# A minibinder for a Beauveria beta-lactamase hydrolase-like protein

Let's begin with an aspartate, set among histidines in a loop of our target, a beta-lactamase hydrolase-like protein from Beauveria. Around that loop lay the site for a 67-residue, three-helix minibinder. Every structure and binding effect you'll hear about was computed, and none was measured.

The target, possibly one domain of the protein: MVVIAYNSRHASTNSTGTAKETEPITHHVFEKVTGTWQYIVADPATASAAIIDPVLDFDPYLREIKTESADELLSIVRENGYKVDRILETHIHADHITAAAYLQHALRNDQDFAPSIGIGKRIETVQKLFSKRYCIPNDEIQNVHQCLFEDDEIFNLGDLQVQAIHLPGHTPDHMGYKIGGERV

The starting binder: NSDEKYELLIESVKSYLKIFVKKSGKSVAKLSDDEIADIAKQILKNIKDPEYRKQAIYILMSLPLAQ

Predicted structure:
């Protein structure tokens, strides 16, 4: 689940004093095969953006993997002139394949730098299990994610502040991303 | 080009799923750790570029077998 809010009291307020001029821009893209909501969130002041929960079009029964929904995200980025700094995962589900690696690769080519892939620090337990099960060195697996967030950790997206929040829900490891603060 | 290498990565994942369905009768829980390690090795066998190896590992972690 993604939580998006912005507290304009911490952003640069223009000379008119209205806080609404610094709100993040959000795009929502539904991926039909897996039933997953994907998001692009951008800072209008800097054009810095994050992609949240991107997925491949994956059907294990038909053995089909496509990039159509992820390519729609790339089209939105391109149309709006965004620079994607981060790809964020709320959690890892066994029932679909993240497009994070696909998008990191494609965006490196498009914008001459790669966005970082971030997830909650609880992924470390999964990484150790995967390393043991597949006989892959744990450091190779750890290199897949460039950022591991603690609960309540704050980081920047352009001029916006984002907070990684543990959200109670269907899974105990689910993380949310709060952008900004209180409503204006 | 980079799109062709990523398509090869996706084809490797598809080949893994085909092998899984054929050998296991559809249940991940029935595969031994050695069988899972061998399937991961088959997916990774032709990926030498460290960046693409990281991408393949990330896709493998997202598959049902990560549980």
């Amino acid at each position: 689940m993604v939580v998006i809010a912005y507290n304009s009291r911490h952003a640069s307020t223009n000379s008119t004093g209205t806080a609404k001029e610094t709100e993040p821009i959000t795009h929502h893209v539904f991926e039909k095969v897996t039933g997953t909501w994907q998001y692009i969130v951008a800072d209008p002041a800097t054009a810095s953006a994050a992609i949240i929960d991107p997925v491949l079009d994956f059907d294990p029964y038909l053995r089909e993997i496509k990039t159509e929904s992820a390519d729609e995200l790339l089209s939105i980025v391109r149309e709006n002139g965004y620079k994607v700094d981060r790809i964020l995962e709320t959690h890892i589900h066994a029932d679909h394949i993240t497009a994070a690696a696909y998008l990191q690769h494609a965006l490196r080519n498009d914008q001459d730098f790669a966005p970082s892939i971030g997830i909650g620090k609880r992924i470390e337990t999964v990484q150790k299990l995967f390393s043991k099960r597949y006989c892959i060195p744990n450091d190779e697996i750890q290199n897949v994610h460039q950022c591991l967030f603690e609960d309540d950790e704050i980081f920047n997206l352009g001029d916006l502040q984002v907070q990684a929040i543990h959200l109670p829900g269907h899974t105990p490891d689910h993380m949310g991303y709060k952008i900004g603060g209180e409503r204006v | 080009n980079s799109d062709e290498k990523y398509e090869l990565l996706i084809e490797s994942v598809k080949s893994y799923l085909k092998i899984f369905v054929k050998k296991s009768g559809k249940s991940v829980a029935k595969l031994s750790d050695d069988e899972i390690a061998d399937i991961a090795k088959q997916i990774l066998k032709n990926i030498k570029d460290p960046e693409y190896r990281k991408q393949a590992i990330y896709i493998l972690m997202s598959l049902p077998l990560a549980q």

Each candidate was built on the best design so far, which I'll call the template, and compared with it.

## E51Q/M61H

There was reason to expect that E51Q/M61H weakened binding. The binder's E51 had formed a salt bridge with target R108, and M61 had rested against target F130 and I141. Losing the charge or making a greasy contact polar could each have hurt, but the model found no reliable placement to inspect.

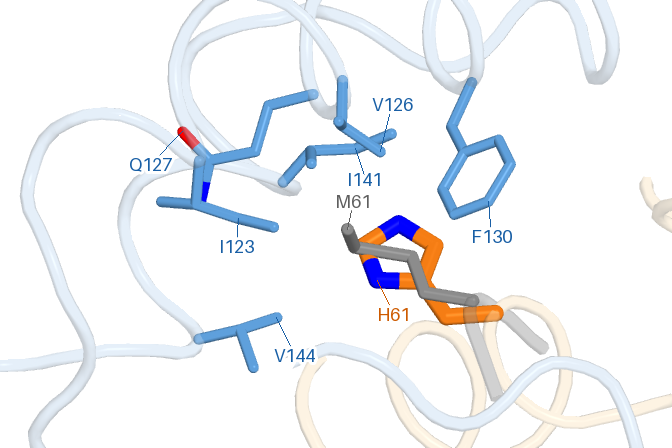
M61H near target F130 and I141, with the old side chain gray, the new one orange and target residues blue. Dashes in these pictures mark polar contacts in a single prediction; the discussion ignores those that don't recur across predictions.

## D3Q/P64V

The model said D3Q/P64V strengthened the interface. Neither position had held a steady contact. Now the binder shifted, with Q3 hydrogen bonding to target Y102 and V64 nestling against target F130 and Y134. Valine suits such aromatic neighbors, and removing proline may have eased the third helix, though either change could have driven the gain. This became the template.

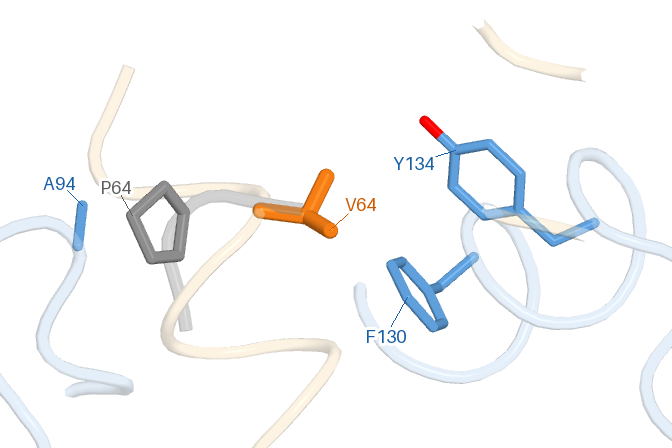
P64V beside target A94, F130 and Y134.

## S62H/L65H

Following S62H/L65H, predicted binding was far weaker. The binder's S62 had only grazed the target's histidine loop, while L65 had leaned on I92 and A94 within it. Bulky, polar rings may have fitted poorly there; the candidate had no trustworthy pose.

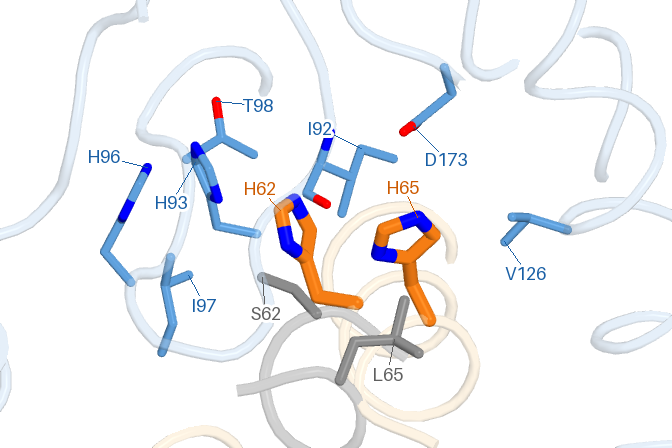
S62H/L65H near target I92, H93 and H96.

## K26F/I59V

The K26F/I59V candidate was predicted to bind about as well as the template. Binder F26 reached target F58, where lysine had held nothing steadily, and V59 kept isoleucine's contact with target I97. Other contacts came and went, so the new aromatic pairing brought no net gain, and the template stayed.

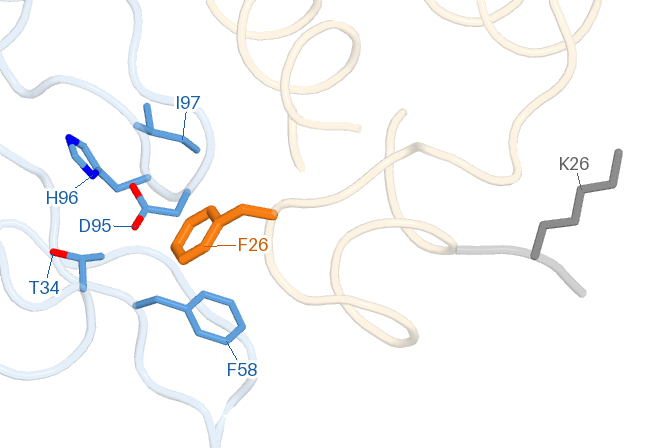
K26F near target F58, with the old binder laid onto the new pose.

## I59V/L65R

With I59V/L65R, the modelled partners associated less readily. Binder V59 lost steady contact, and R65 kept target I92 but gave up A94. Since I59V had just been tolerated in other company, I suspected the charge placed on a nonpolar patch.

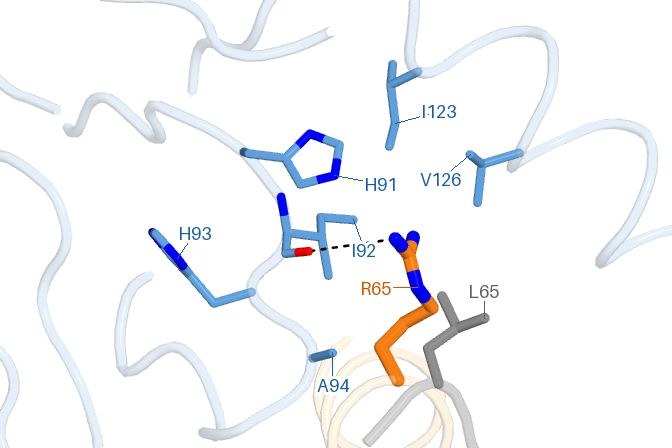
L65R beside target I92 and A94.

## D33Y/K54Y/L65V

We had reason to expect much weaker binding from D33Y/K54Y/L65V. In the template, D33 had paired with target R133, K54 had lain against target E140, and L65 had covered target I92 and A94. The changes removed charges that complemented the target and shortened a hydrophobic side chain. With no dependable pose, I couldn't apportion blame.

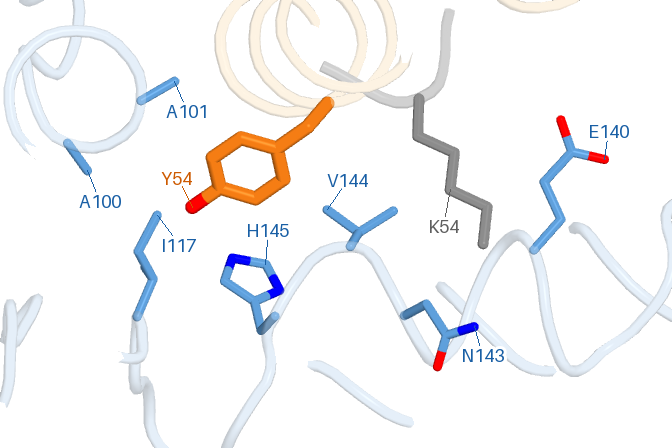
K54Y near target E140, N143 and V144.

## L44I/A66G

In the model, L44I/A66G made the interface stronger. Binder I44 touched target E140, as leucine had. G66 gave up alanine's backbone hydrogen bond to target A94, but binder S62 gained one to D95, our opening aspartate, and M61 reached target V126. Perhaps glycine's flexibility let the helix end settle. Both changes were carried forward.

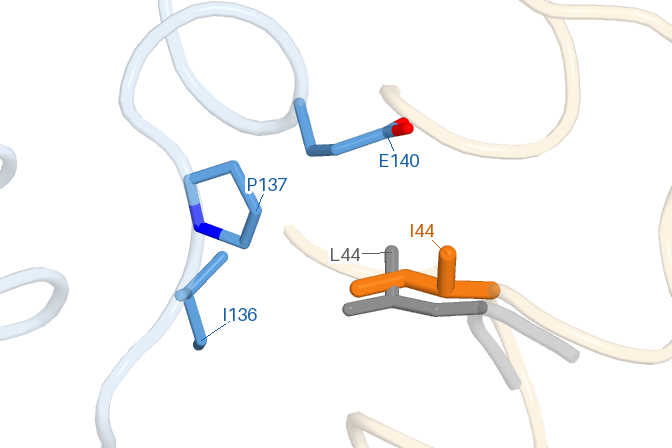
L44I beside target I136, P137 and E140.

## Q3R/I10R/K54H

After Q3R/I10R/K54H, the binder was expected to hold far less tightly. R3 moved from around target Y102 to T67, and H54 gained hydrogen bonds to target D139 and E140. R10 kept target I65 and added I97, but carrying a charge onto those isoleucines plausibly outweighed the new bonds.

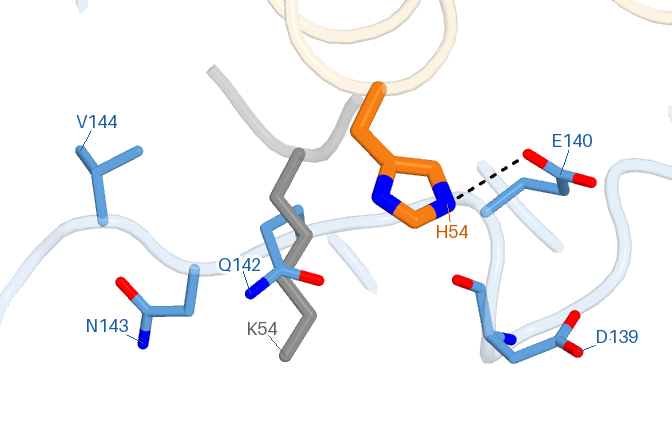
K54H near target D139, E140 and Q142.

## I36A/Y58W

I36A/Y58W gave a poorer predicted binder than the template. Binder A36 still met target Y134, with less side chain to offer. Y58 had occupied a pocket lined by target I92, T98, I123, V144 and H145; tryptophan left T98 and reached I119 and Q127. The larger ring may have fitted awkwardly, or trimming position 36 may have cost more.

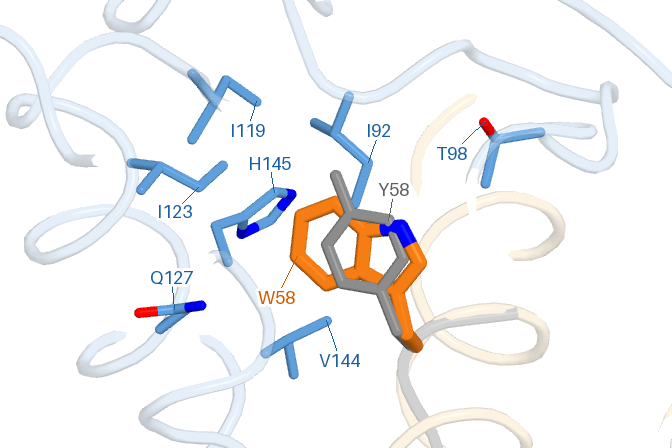
Y58W among target I92, I119, I123, Q127, V144 and H145.

## Y6F/S62F

Y6F/S62F was predicted to associate far less readily. Binder F6 kept target Y102 but traded A101 and H105 for L56. F62 lost serine's backbone hydrogen bond to target D95, while binder Y58 and M61 both left target I92. That looked like crowding, consistent with the earlier histidine at 62.

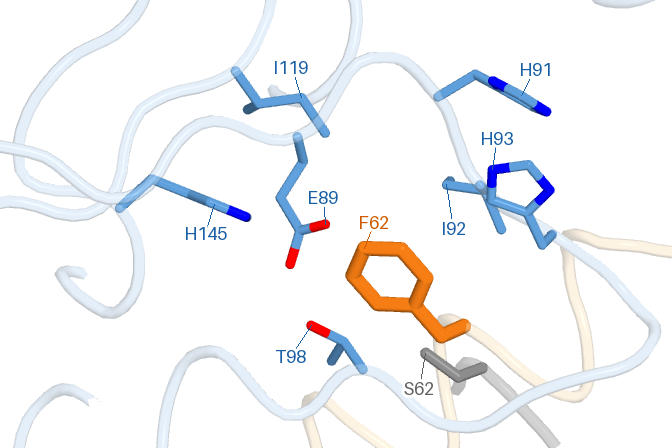
S62F near target I92, H93 and T98.

## S2P/E7I

The calculations pointed to stronger binding for S2P/E7I. Binder P2 settled against target H105, which serine had only brushed, and proline is often comfortable at a helix's start. I7 lightly met target L56, I65 and T67, a mostly nonpolar surface where glutamate had found no steady partner. Binder Y6 also gained a hydrogen bond to the backbone of target T98. This was our new template.

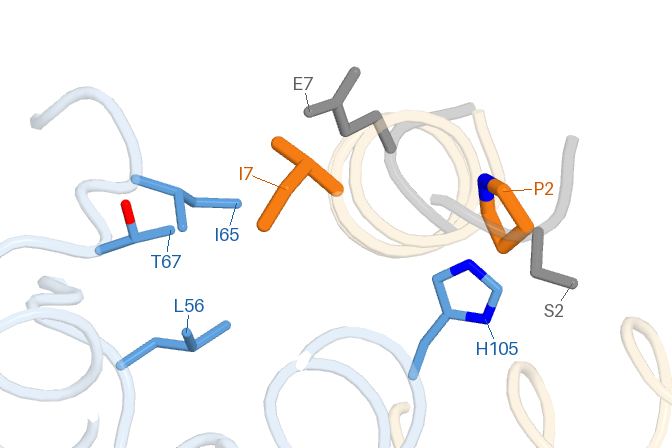
S2P/E7I near target H105, L56, I65 and T67.

## A37M/L60R

The model said A37M/L60R greatly weakened the interface. Binder A37 had sat against target Y134, and L60 had skimmed target F130. Extra bulk and a charge may have disturbed that aromatic face, although the pose was too uncertain to tell.

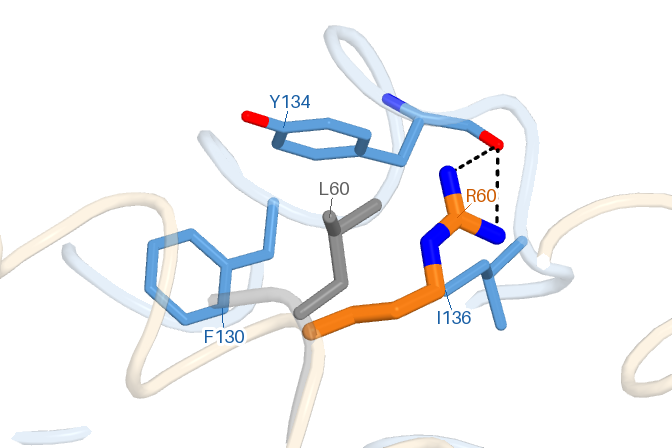
L60R near target F130, Y134 and I136.

## D33Y/Y58V

Following D33Y/Y58V, computed binding fell sharply. Binder Y33 still touched target R133 and Y134, without the salt bridge. Of tyrosine's pocket partners, V58 retained only target V144, and the hydrogen bond to H145 disappeared. Valine was presumably too short, though D33Y had also appeared in an earlier steep loss.

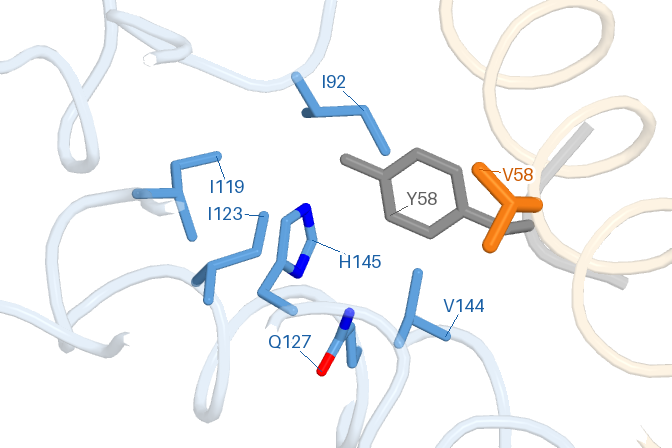
Y58V near target I92, I123, V144 and H145.

## Y58E/L63Q

Y58E/L63Q was a far worse binder than the template in the prediction. E58 made only glancing contact with the pocket, and Q63 abandoned leucine's partner, target F58. The binder's backbone bond to target D95 went too. Polar groups seemed poor substitutes at these largely hydrophobic spots.

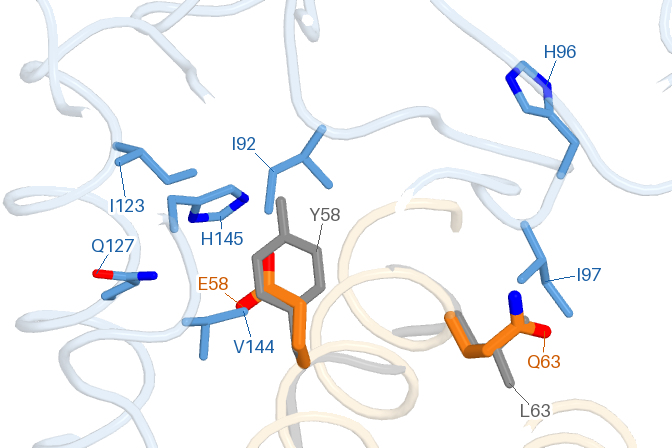
Y58E/L63Q near target I92, H96, I97, V144 and H145.

## I10M/E11A

With I10M/E11A, modelled association was weaker. Binder M10 kept target I97 but lost I65, which A11 still touched, as glutamate had. Flexible methionine may have spanned those isoleucines less well, and the binder's Y58 also lost its hydrogen bond to target H145.

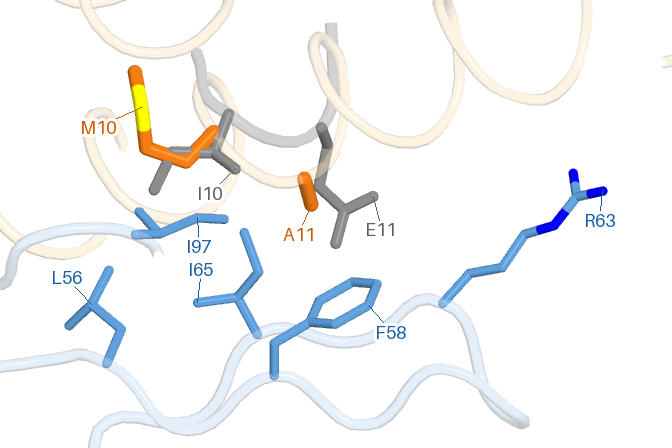
I10M/E11A beside target I65 and I97.

## Y58M/L63R

There was reason to expect weaker binding with Y58M/L63R. Binder R63 stayed against target F58, but M58 touched only target Q127 and V144, and the backbone bond to target D95 was lost. Methionine apparently couldn't fill the pocket like a ring, though arginine may have shared the cost.

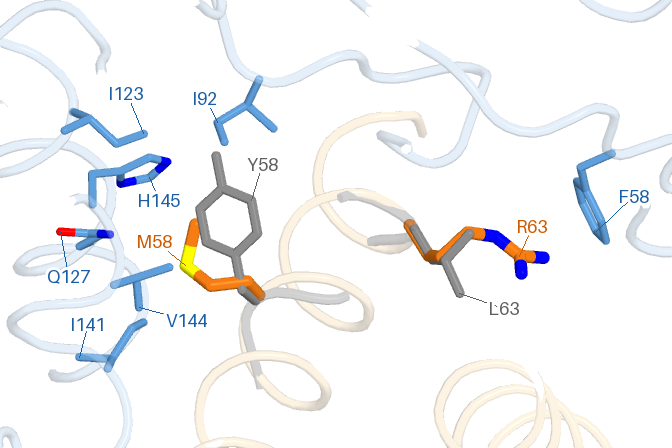
Y58M/L63R near target F58, Q127 and V144.

## K14L/V21E/V28L

The model had K14L/V21E/V28L strengthening the interface. Binder L14 surrendered lysine's hydrogen bond to the backbone of target R63, but lay against target F58, R63 and I97. Positions 21 and 28 had lacked steady contacts; now E21 formed a salt bridge with target R63 and L28 brushed it. Swapping a nearby positive charge for a negative one plausibly suited that arginine. All three changes were kept.

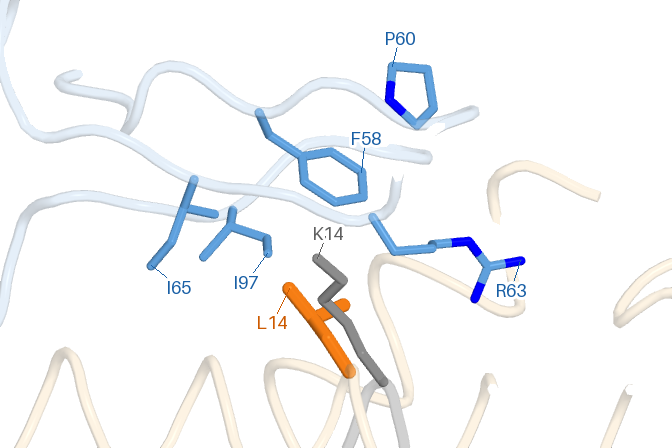
K14L among target F58, R63, I65 and I97.

## What the target wanted

That last candidate was the best overall, with a confidently modelled interface and far better predicted binding than the start. It carried S2P/D3Q/E7I/K14L/V21E/V28L/L44I/P64V/A66G.

Its sequence: NPQEKYILLIESVLSYLKIFEKKSGKSLAKLSDDEIADIAKQIIKNIKDPEYRKQAIYILMSLVLGQ

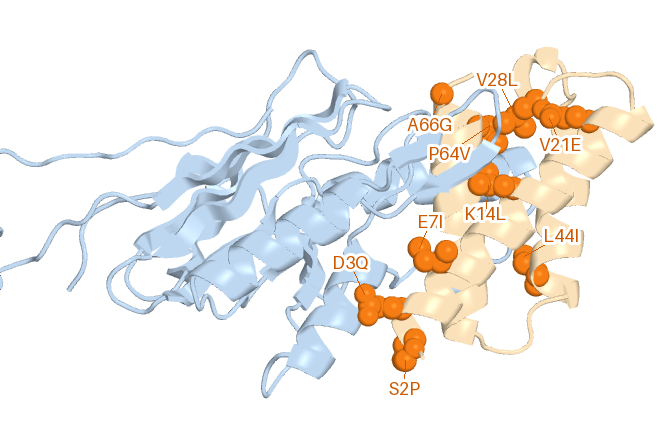
The whole final complex, with the target pale blue, the binder pale orange and side chains that differ from the start as orange spheres.

Remember that changes came in groups, so these preferences are inferences. On the binder's third helix, the predictions favored tyrosine at 58, in the pocket of target I92, I123, V144 and H145; every candidate replacing it fell behind. They favored hydrophobic side chains at 61, 63, 64 and 65, facing target F130, Y134, F58 and I92, and a small serine at 62, its backbone bonded to target D95.

On the first helix, they favored P2, Q3 and Y6 around target Y102 and H105, then aliphatic residues at 7, 10 and 14 over target L56, F58, I65 and I97. Charges belonged opposite their partners: binder E21 with target R63, D33 with target R133, and R53 with target E140. The things to avoid, by these predictions, were rings at binder position 62, losing the acid at 33, and polar or charged groups at 10, 60, 61, 63 and 65.